# Fitting an antibody to a winged helix-turn-helix regulator

How can an antibody grip a surface where charged side chains lie among small greasy patches? Buried charges need partners to replace the water they lose, while nonpolar patches need a close fit. That is the problem posed by this target, a bacterial winged helix-turn-helix transcriptional regulator.

Target sequence: MHNSTSITSRKSLTNISWLTTAFKALSDPTRLRILRLLAANKAEMCVCEFVDVHQVRQYTVSRALGLLEQAGLVLGQKEGRWVYYSLANQDDTVIASLYTLVTSISEADEVFLLDQERFQKRMALREDGRCIVGIQTRDLIER

Starting antibody variable domains: VH: EVQLVESGGGLIQPGGSLRLSCAASGLTVSHYEMHWVRQAPGKGLEWVSVLLIGGQTYYADSVKGRFTISRNNSKNTLYLQMNSLRAEDTAIYYCARFSVNGLDSWGQGTLVTVSS VL: DIQMTQSPSSVSASVGDRVTITCRASQGISKYLAWYQQKPGKAPQLLIYAADSLESGVPPRFSGSGSGTDFTLTITSLQPEDFASYYCQQVGDESSDTFGGGTKVEIK

Predicted structure:
Amino acid sequence: MHNSTSITSRKSLTNISWLTTAFKALSDPTRLRILRLLAANKAEMCVCEFVDVHQVRQYTVSRALGLLEQAGLVLGQKEGRWVYYSLANQDDTVIASLYTLVTSISEADEVFLLDQERFQKRMALREDGRCIVGIQTRDLIER
Amino acid sequence: EVQLVESGGGLIQPGGSLRLSCAASGLTVSHYEMHWVRQAPGKGLEWVSVLLIGGQTYYADSVKGRFTISRNNSKNTLYLQMNSLRAEDTAIYYCARFSVNGLDSWGQGTLVTVSS
Amino acid sequence: DIQMTQSPSSVSASVGDRVTITCRASQGISKYLAWYQQKPGKAPQLLIYAADSLESGVPPRFSGSGSGTDFTLTITSLQPEDFASYYCQQVGDESSDTFGGGTKVEIK
């Protein structure tokens, strides 16, 4: 691997301004739930899947993913007509520690348990491991 | 079958306080966005407040600082605490469940009348 | 807050007529718009979501269209049960889910 690029990237990611940006990105229930879901399941997910899982509006999910991506916590990659969001680069020690933190939060909070239950139901709608349908809220997930 | 039943409405003098309740069956209130919407007699619908799944709340400017939305998960009940009531708060108050596409379950409403 | 301007405020129509109701947002809201029907003395019911998708059980004579700022609800052959009030609502930003002023569809 190319050492010079790796060293430069790490130097730019460790200042206090960046760290406060990362904490601000996680100081929101929706952004926290999204990041936890991705980290706990090592998942990559489309906007519509987050909508079904979290029961949060598409506008809000899209904005939340944008803010998480801006903070360097998630990465969106287009694949055909879908954009899949996953955890960003885990080589940064602080970013990796944030992922560990969000997965270490107690499951006593019912919202995290419900998110996981709905995640399992939503993943069953994929074909060959990929998204094929949009939002499937009440008619499929609630049953 | 989803049912939402509002209660706690009545006649109150300006400046008074009132708490509305919305008892739910067939859905768990903590699993959905829950809203209050009001309708003054002979007028249109006015959005009042939302309680999001994660606990965050928002209010219409007309009620901000005076109304508080909350829930009791063990009673499966949504509340609207209304303080410093004004004549313009006179309305039928509906509670409603927001699925991600819209308000798809509504109660039948409870009337609040604010007058001397 | 996003203001929703709905027109007309009322319309008189006969059974079988085509009725068109419009809703304009003060800024772009993509397709984050819902339509509701409210019969006298009853709670509203969701009719159309995402600007153009029919809620389950809604007859196909109802349709919605539009994106951005301009939206339309159309009833292609008015039936007796359709005499009601209709409301649009922006549903994008959960911090303010404003309604349009409403349209009363009355029997002529």

Every structure here, and every gain, loss or tie, is a computational estimate rather than a measurement. Numbering runs sequentially along each chain, without an antibody scheme. Antibody residues are introduced as heavy-chain or light-chain, and CDRs are their binding loops. Each design makes two swaps in the working design, the best so far.

## CDR-H3 and the first loops

Problem: Heavy-chain Val100 packs against the target's Val51, Gln55 and Thr137, and light-chain Tyr32 against its Gln58 and Tyr59. What follows from Val100 to Thr with Tyr32 to Val?

Solution: The design ranks far worse, and no reliable pose emerges. Threonine brings a hydroxyl to a partly nonpolar patch, and valine lacks tyrosine's reach; either could be responsible.

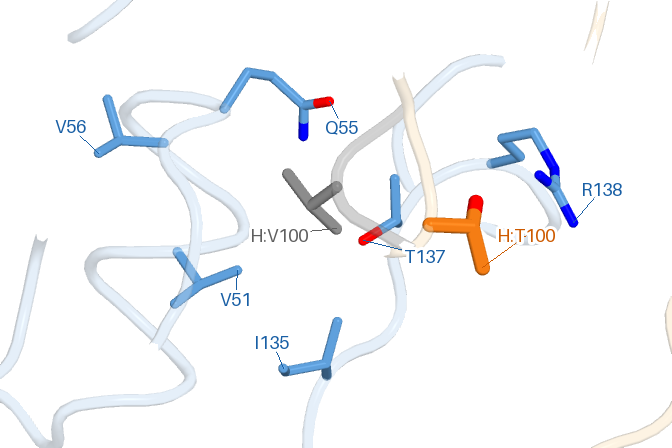
Heavy-chain Val100 to Thr, laid onto the earlier pose near target Val51, Gln55 and Thr137, with the old side chain gray, the new orange and the target blue. Only one of the repeated predictions is pictured each time, with dashes for its possible hydrogen bonds; the text follows the consensus of the predictions, so the two can differ.

Problem: Heavy-chain Tyr32 grazes the target's Gln55 and Glu142, while heavy-chain Asn101 has no steady partner. How do Tyr32 to Asn and Asn101 to Trp fare?

Solution: They rank better, and both enter the working design. Asn32 makes no lasting contact, but Trp101 rests on the target's Ile135. Covering that greasy side chain plausibly helps, though neither swap is tried alone.

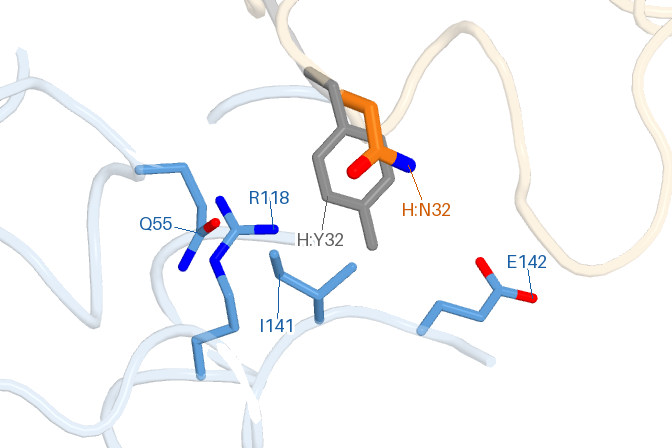
Heavy-chain Tyr32 to Asn, near target Gln55 and Glu142.

## Around the target's Arg57 and Tyr59

Problem: Heavy-chain Glu33 forms a salt bridge with the target's Arg57, and light-chain Gly92 brushes Arg57 and Tyr59. What about Glu33 to Tyr with Gly92 to Tyr?

Solution: This pair ranks far worse, leaving the pose uncertain. Likely causes are the loss of a countercharge for Arg57 or crowding by two rings.

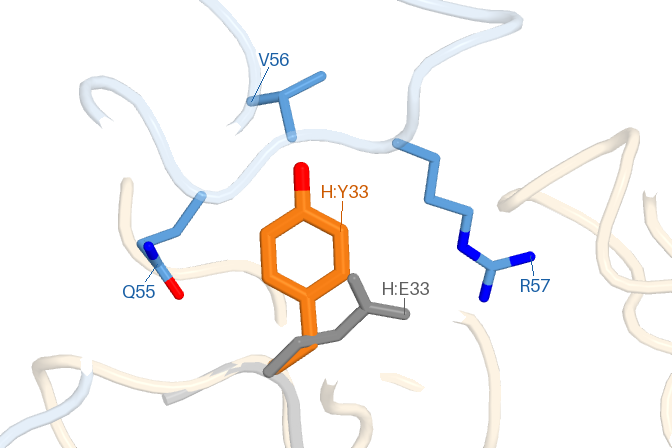
Heavy-chain Glu33 to Tyr, laid onto the earlier pose beside target Arg57.

Problem: Light-chain Val91 makes a backbone hydrogen bond to the target's Arg57, next to the lightly engaged Gly92. What do Val91 to Thr and Gly92 to Leu bring?

Solution: The result ranks better and becomes the working design. Thr91 keeps the bond, Leu92 packs against the target's Tyr59, and light-chain Asp93 gains a backbone hydrogen bond to Arg57. Leucine may steady the loop by leaning on the ring.

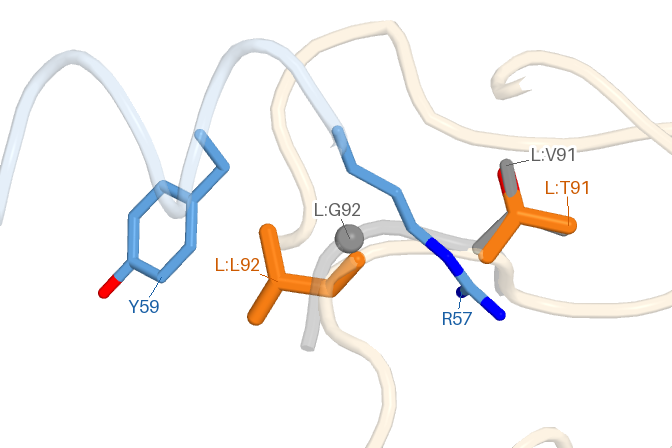
Light-chain Val91 to Thr and Gly92 to Leu, beside target Arg57 and Tyr59.

Problem: Heavy-chain Val100 sits on the target's Val51, Gln55 and Thr137, and light-chain Leu92 on its Tyr59. Where do Val100 to Thr and Leu92 to Trp rank?

Solution: Worse. Thr100 only skims the target. Trp92 still meets Tyr59, but light-chain Tyr32 loses that contact and Asp93 loses its bond to Arg57. New contacts elsewhere apparently cannot offset the looser fit.

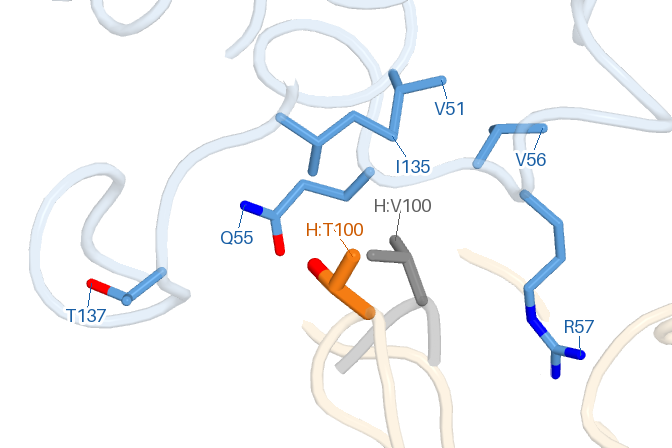
Heavy-chain Val100 to Thr, near target Val51, Gln55 and Thr137.

Problem: Heavy-chain Ser99 lightly touches the target's Thr137, Arg138 and Ile141, while light-chain Tyr32 lies against its Gln58 and Tyr59. What comes of Ser99 to Gly with Tyr32 to Glu?

Solution: The design ranks far worse. Gly99 just reaches Arg138 and Glu32 just reaches Gln58, while heavy-chain Val100 leaves the target's Val51. Glutamate probably replaces the aromatic surface poorly, and glycine may slacken CDR-H3.

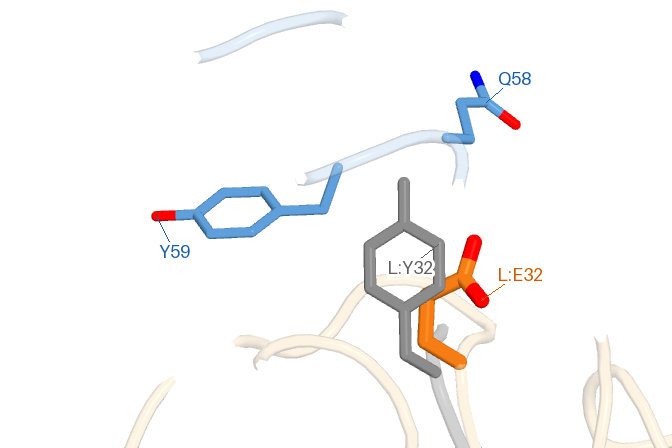
Light-chain Tyr32 to Glu, beside target Gln58 and Tyr59.

## CDR-H2 and the target's helices

Problem: Heavy-chain Ile53 packs against the target's Gln55, and heavy-chain Phe98 against its Arg57. What is the effect of Ile53 to Trp with Phe98 to Trp?

Solution: Together they rank far worse. Trp53 reaches the target's Arg33, Val111, Leu114 and Arg118, and Trp98 stays on Arg57, but heavy-chain Val100 loses Gln55. The larger rings may displace the central loop, so more contact need not mean a better fit.

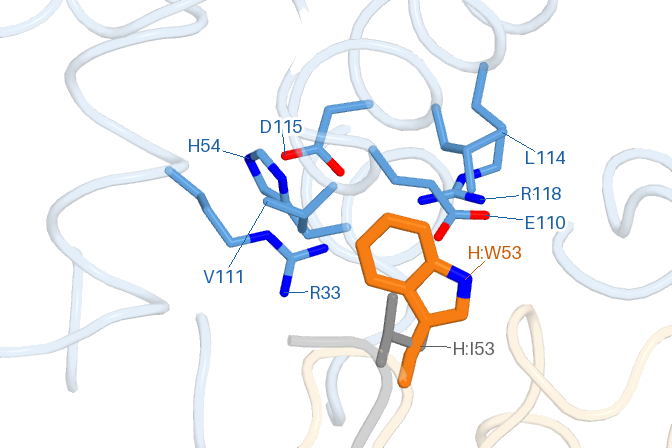
Heavy-chain Ile53 to Trp, near target Arg33, Val111, Leu114 and Arg118.

Problem: Heavy-chain Gly54 grazes the target's Val111. Light-chain Glu94 packs against and hydrogen-bonds to the target's Arg57 and Thr60. How do Gly54 to Ala and Glu94 to Asp compare?

Solution: They rank better and are carried forward. Ala54 brushes the target's Pro29, Arg33 and Val111, and heavy-chain Gln56 settles on Pro29. Asp94 retains its charge and Arg57 packing but loses the hydrogen bonds, so the contacts do not clearly explain the gain.

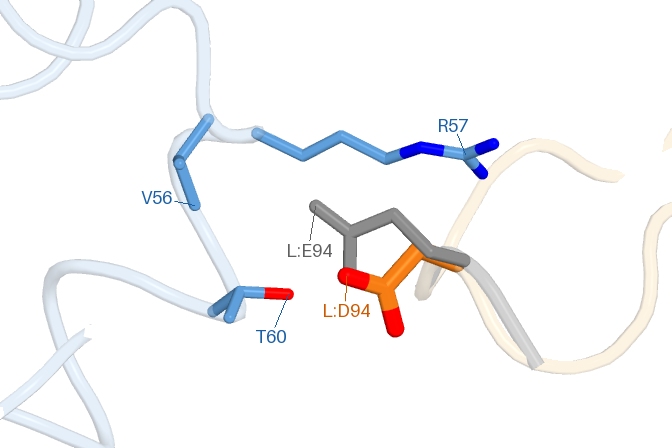
Light-chain Glu94 to Asp, beside target Arg57 and Thr60.

Problem: Heavy-chain Ile53 now skims the target's Gln55, Val111 and nearby residues, while heavy-chain Val100 holds its usual patch. What happens with Ile53 to Ser and Val100 to Pro?

Solution: This design ranks far worse. Ser53 has no steady contact, Pro100 keeps Val51 and Thr137 but loses Gln55, and heavy-chain Ser30 loses a hydrogen bond to the target's Glu110. Reduced nonpolar cover or proline's constrained backbone could be the cause.

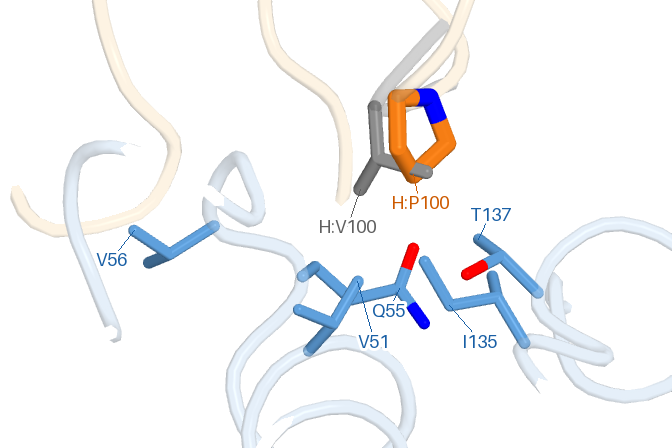
Heavy-chain Val100 to Pro, near target Val51, Gln55 and Thr137.

## CDR-H1, CDR-L3 and their neighbours

Problem: Heavy-chain Asn32 grazes the target's Glu142, and heavy-chain Glu33 pairs with its Arg57. What about Asn32 to Tyr with Glu33 to Ser?

Solution: The combination ranks far worse. Tyr32 packs against the target's Ile141 and other contacts appear, but Ser33 has no steady partner and light-chain Thr91 loses its bond to Arg57. Serine adds no bulk, which points toward the missing salt bridge.

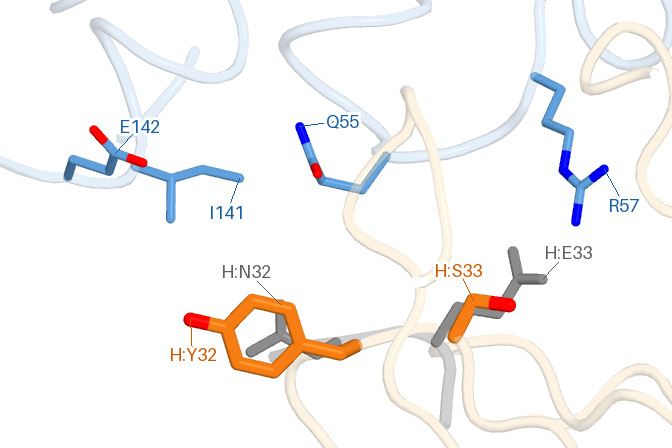
Heavy-chain Asn32 to Tyr and Glu33 to Ser, near target Arg57, Ile141 and Glu142.

Problem: Heavy-chain Arg97 hydrogen-bonds to the backbone of the target's Glu142, and light-chain Leu92 rests on its Tyr59. How do Arg97 to Gly and Leu92 to Gly fare?

Solution: They rank worse. Both glycines make only faint contact. CDR-H1 picks up the target's Arg143 but loses bonds to Glu110 and Arg118, and light-chain Asp93 loses its bond to Arg57. Removing these side chains seems to let the loops shift.

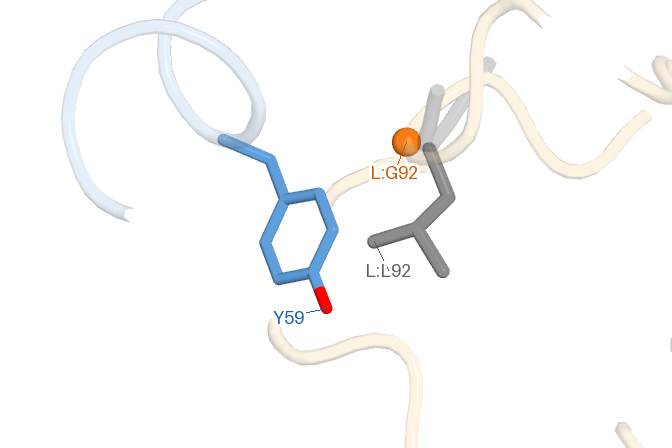
Light-chain Leu92 to Gly, beside target Tyr59.

Problem: Heavy-chain Glu33 bridges to the target's Arg57, and light-chain Leu92 covers its Tyr59. What follows from Glu33 to Trp with Leu92 to Ile?

Solution: The variant ranks far worse, with no dependable pose. Isoleucine's different branching may matter, but every design that replaces Glu33 drops sharply, suggesting that Arg57 needs this acid.

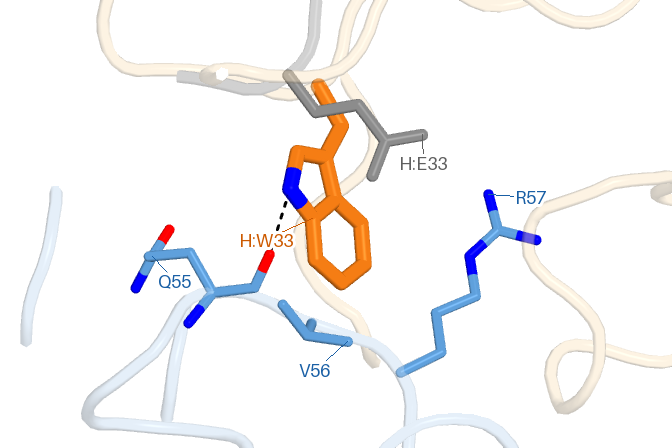
Heavy-chain Glu33 to Trp, near target Gln55 and Arg57.

Problem: Heavy-chain Ser30 hydrogen-bonds to the target's Glu110, and heavy-chain Ala54 brushes its Pro29, Arg33 and Val111. What do Ser30 to Tyr and Ala54 to Val do?

Solution: The design ranks worse. Tyr30 packs against Glu110 without the hydrogen bond, and Val54 presses on Pro29 and Arg33. Added bulk is perhaps a poor trade for a polar partner to the carboxylate.

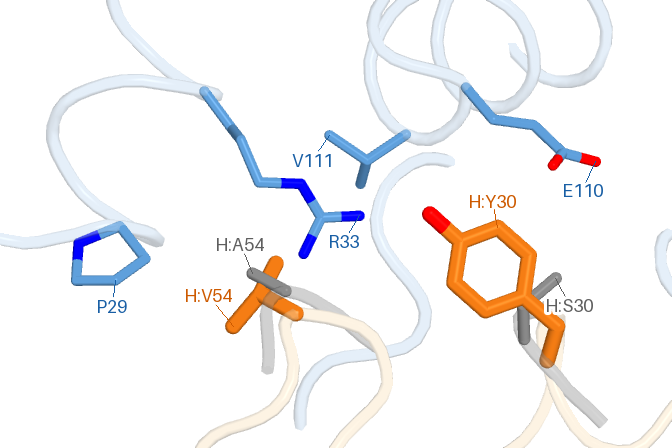
Heavy-chain Ser30 to Tyr and Ala54 to Val, near target Pro29, Arg33 and Glu110.

Problem: Light-chain Leu92 and Asp94 pack against the target's Tyr59 and Arg57, respectively. Where do Leu92 to Asp and Asp94 to Trp rank?

Solution: Far worse, and the pose cannot be placed with confidence. The swaps probably mismatch both sites, setting a charge against a ring and removing an acid beside an arginine.

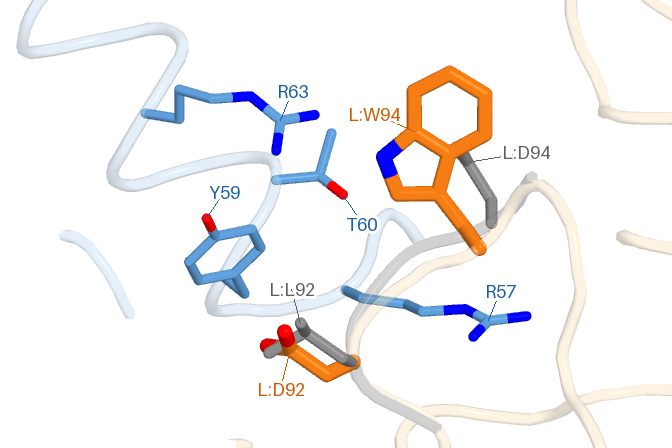
Light-chain Leu92 to Asp and Asp94 to Trp, laid onto the earlier pose near target Arg57 and Tyr59.

## The whole interface

The best design carries heavy-chain Tyr32 to Asn, Gly54 to Ala and Asn101 to Trp, with light-chain Val91 to Thr, Gly92 to Leu and Glu94 to Asp. It ranks far better than the start, and its interface is confidently predicted.

Final sequences: VH: EVQLVESGGGLIQPGGSLRLSCAASGLTVSHNEMHWVRQAPGKGLEWVSVLLIAGQTYYADSVKGRFTISRNNSKNTLYLQMNSLRAEDTAIYYCARFSVWGLDSWGQGTLVTVSS VL: DIQMTQSPSSVSASVGDRVTITCRASQGISKYLAWYQQKPGKAPQLLIYAADSLESGVPPRFSGSGSGTDFTLTITSLQPEDFASYYCQQTLDDSSDTFGGGTKVEIK

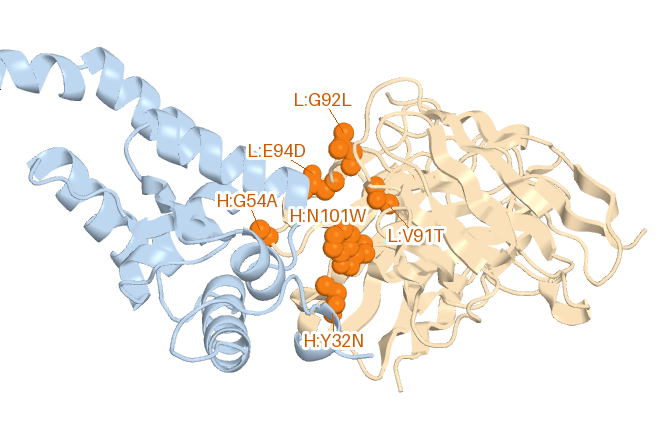
The final complex, with the target pale blue, the antibody pale orange and side chains that differ from the start as orange spheres.

Because the swaps come in pairs, individual roles remain inferences. The predictions favor surrounding the target's Arg57 with acids (heavy-chain Glu33, light-chain Asp94 and Asp97), the ring of heavy-chain Phe98, and backbone hydrogen bonds involving light-chain Thr91 and Asp93.

They also favor fitted nonpolar cover: light-chain Tyr32 and Leu92 on the target's Tyr59, heavy-chain Val100 on its Val51, and heavy-chain Trp101 on its Ile135. Toward the edges, the favored design supplies polar partners, with heavy-chain Ser30 and His31 for the target's Glu110, heavy-chain Arg97 for its Glu142 backbone, and light-chain Glu55 for its Arg138.

The predictions argue against removing the acid at heavy-chain 33, putting threonine or proline at heavy-chain 100, placing acids against the target's Tyr59, or enlarging heavy-chain 53 and 98 together.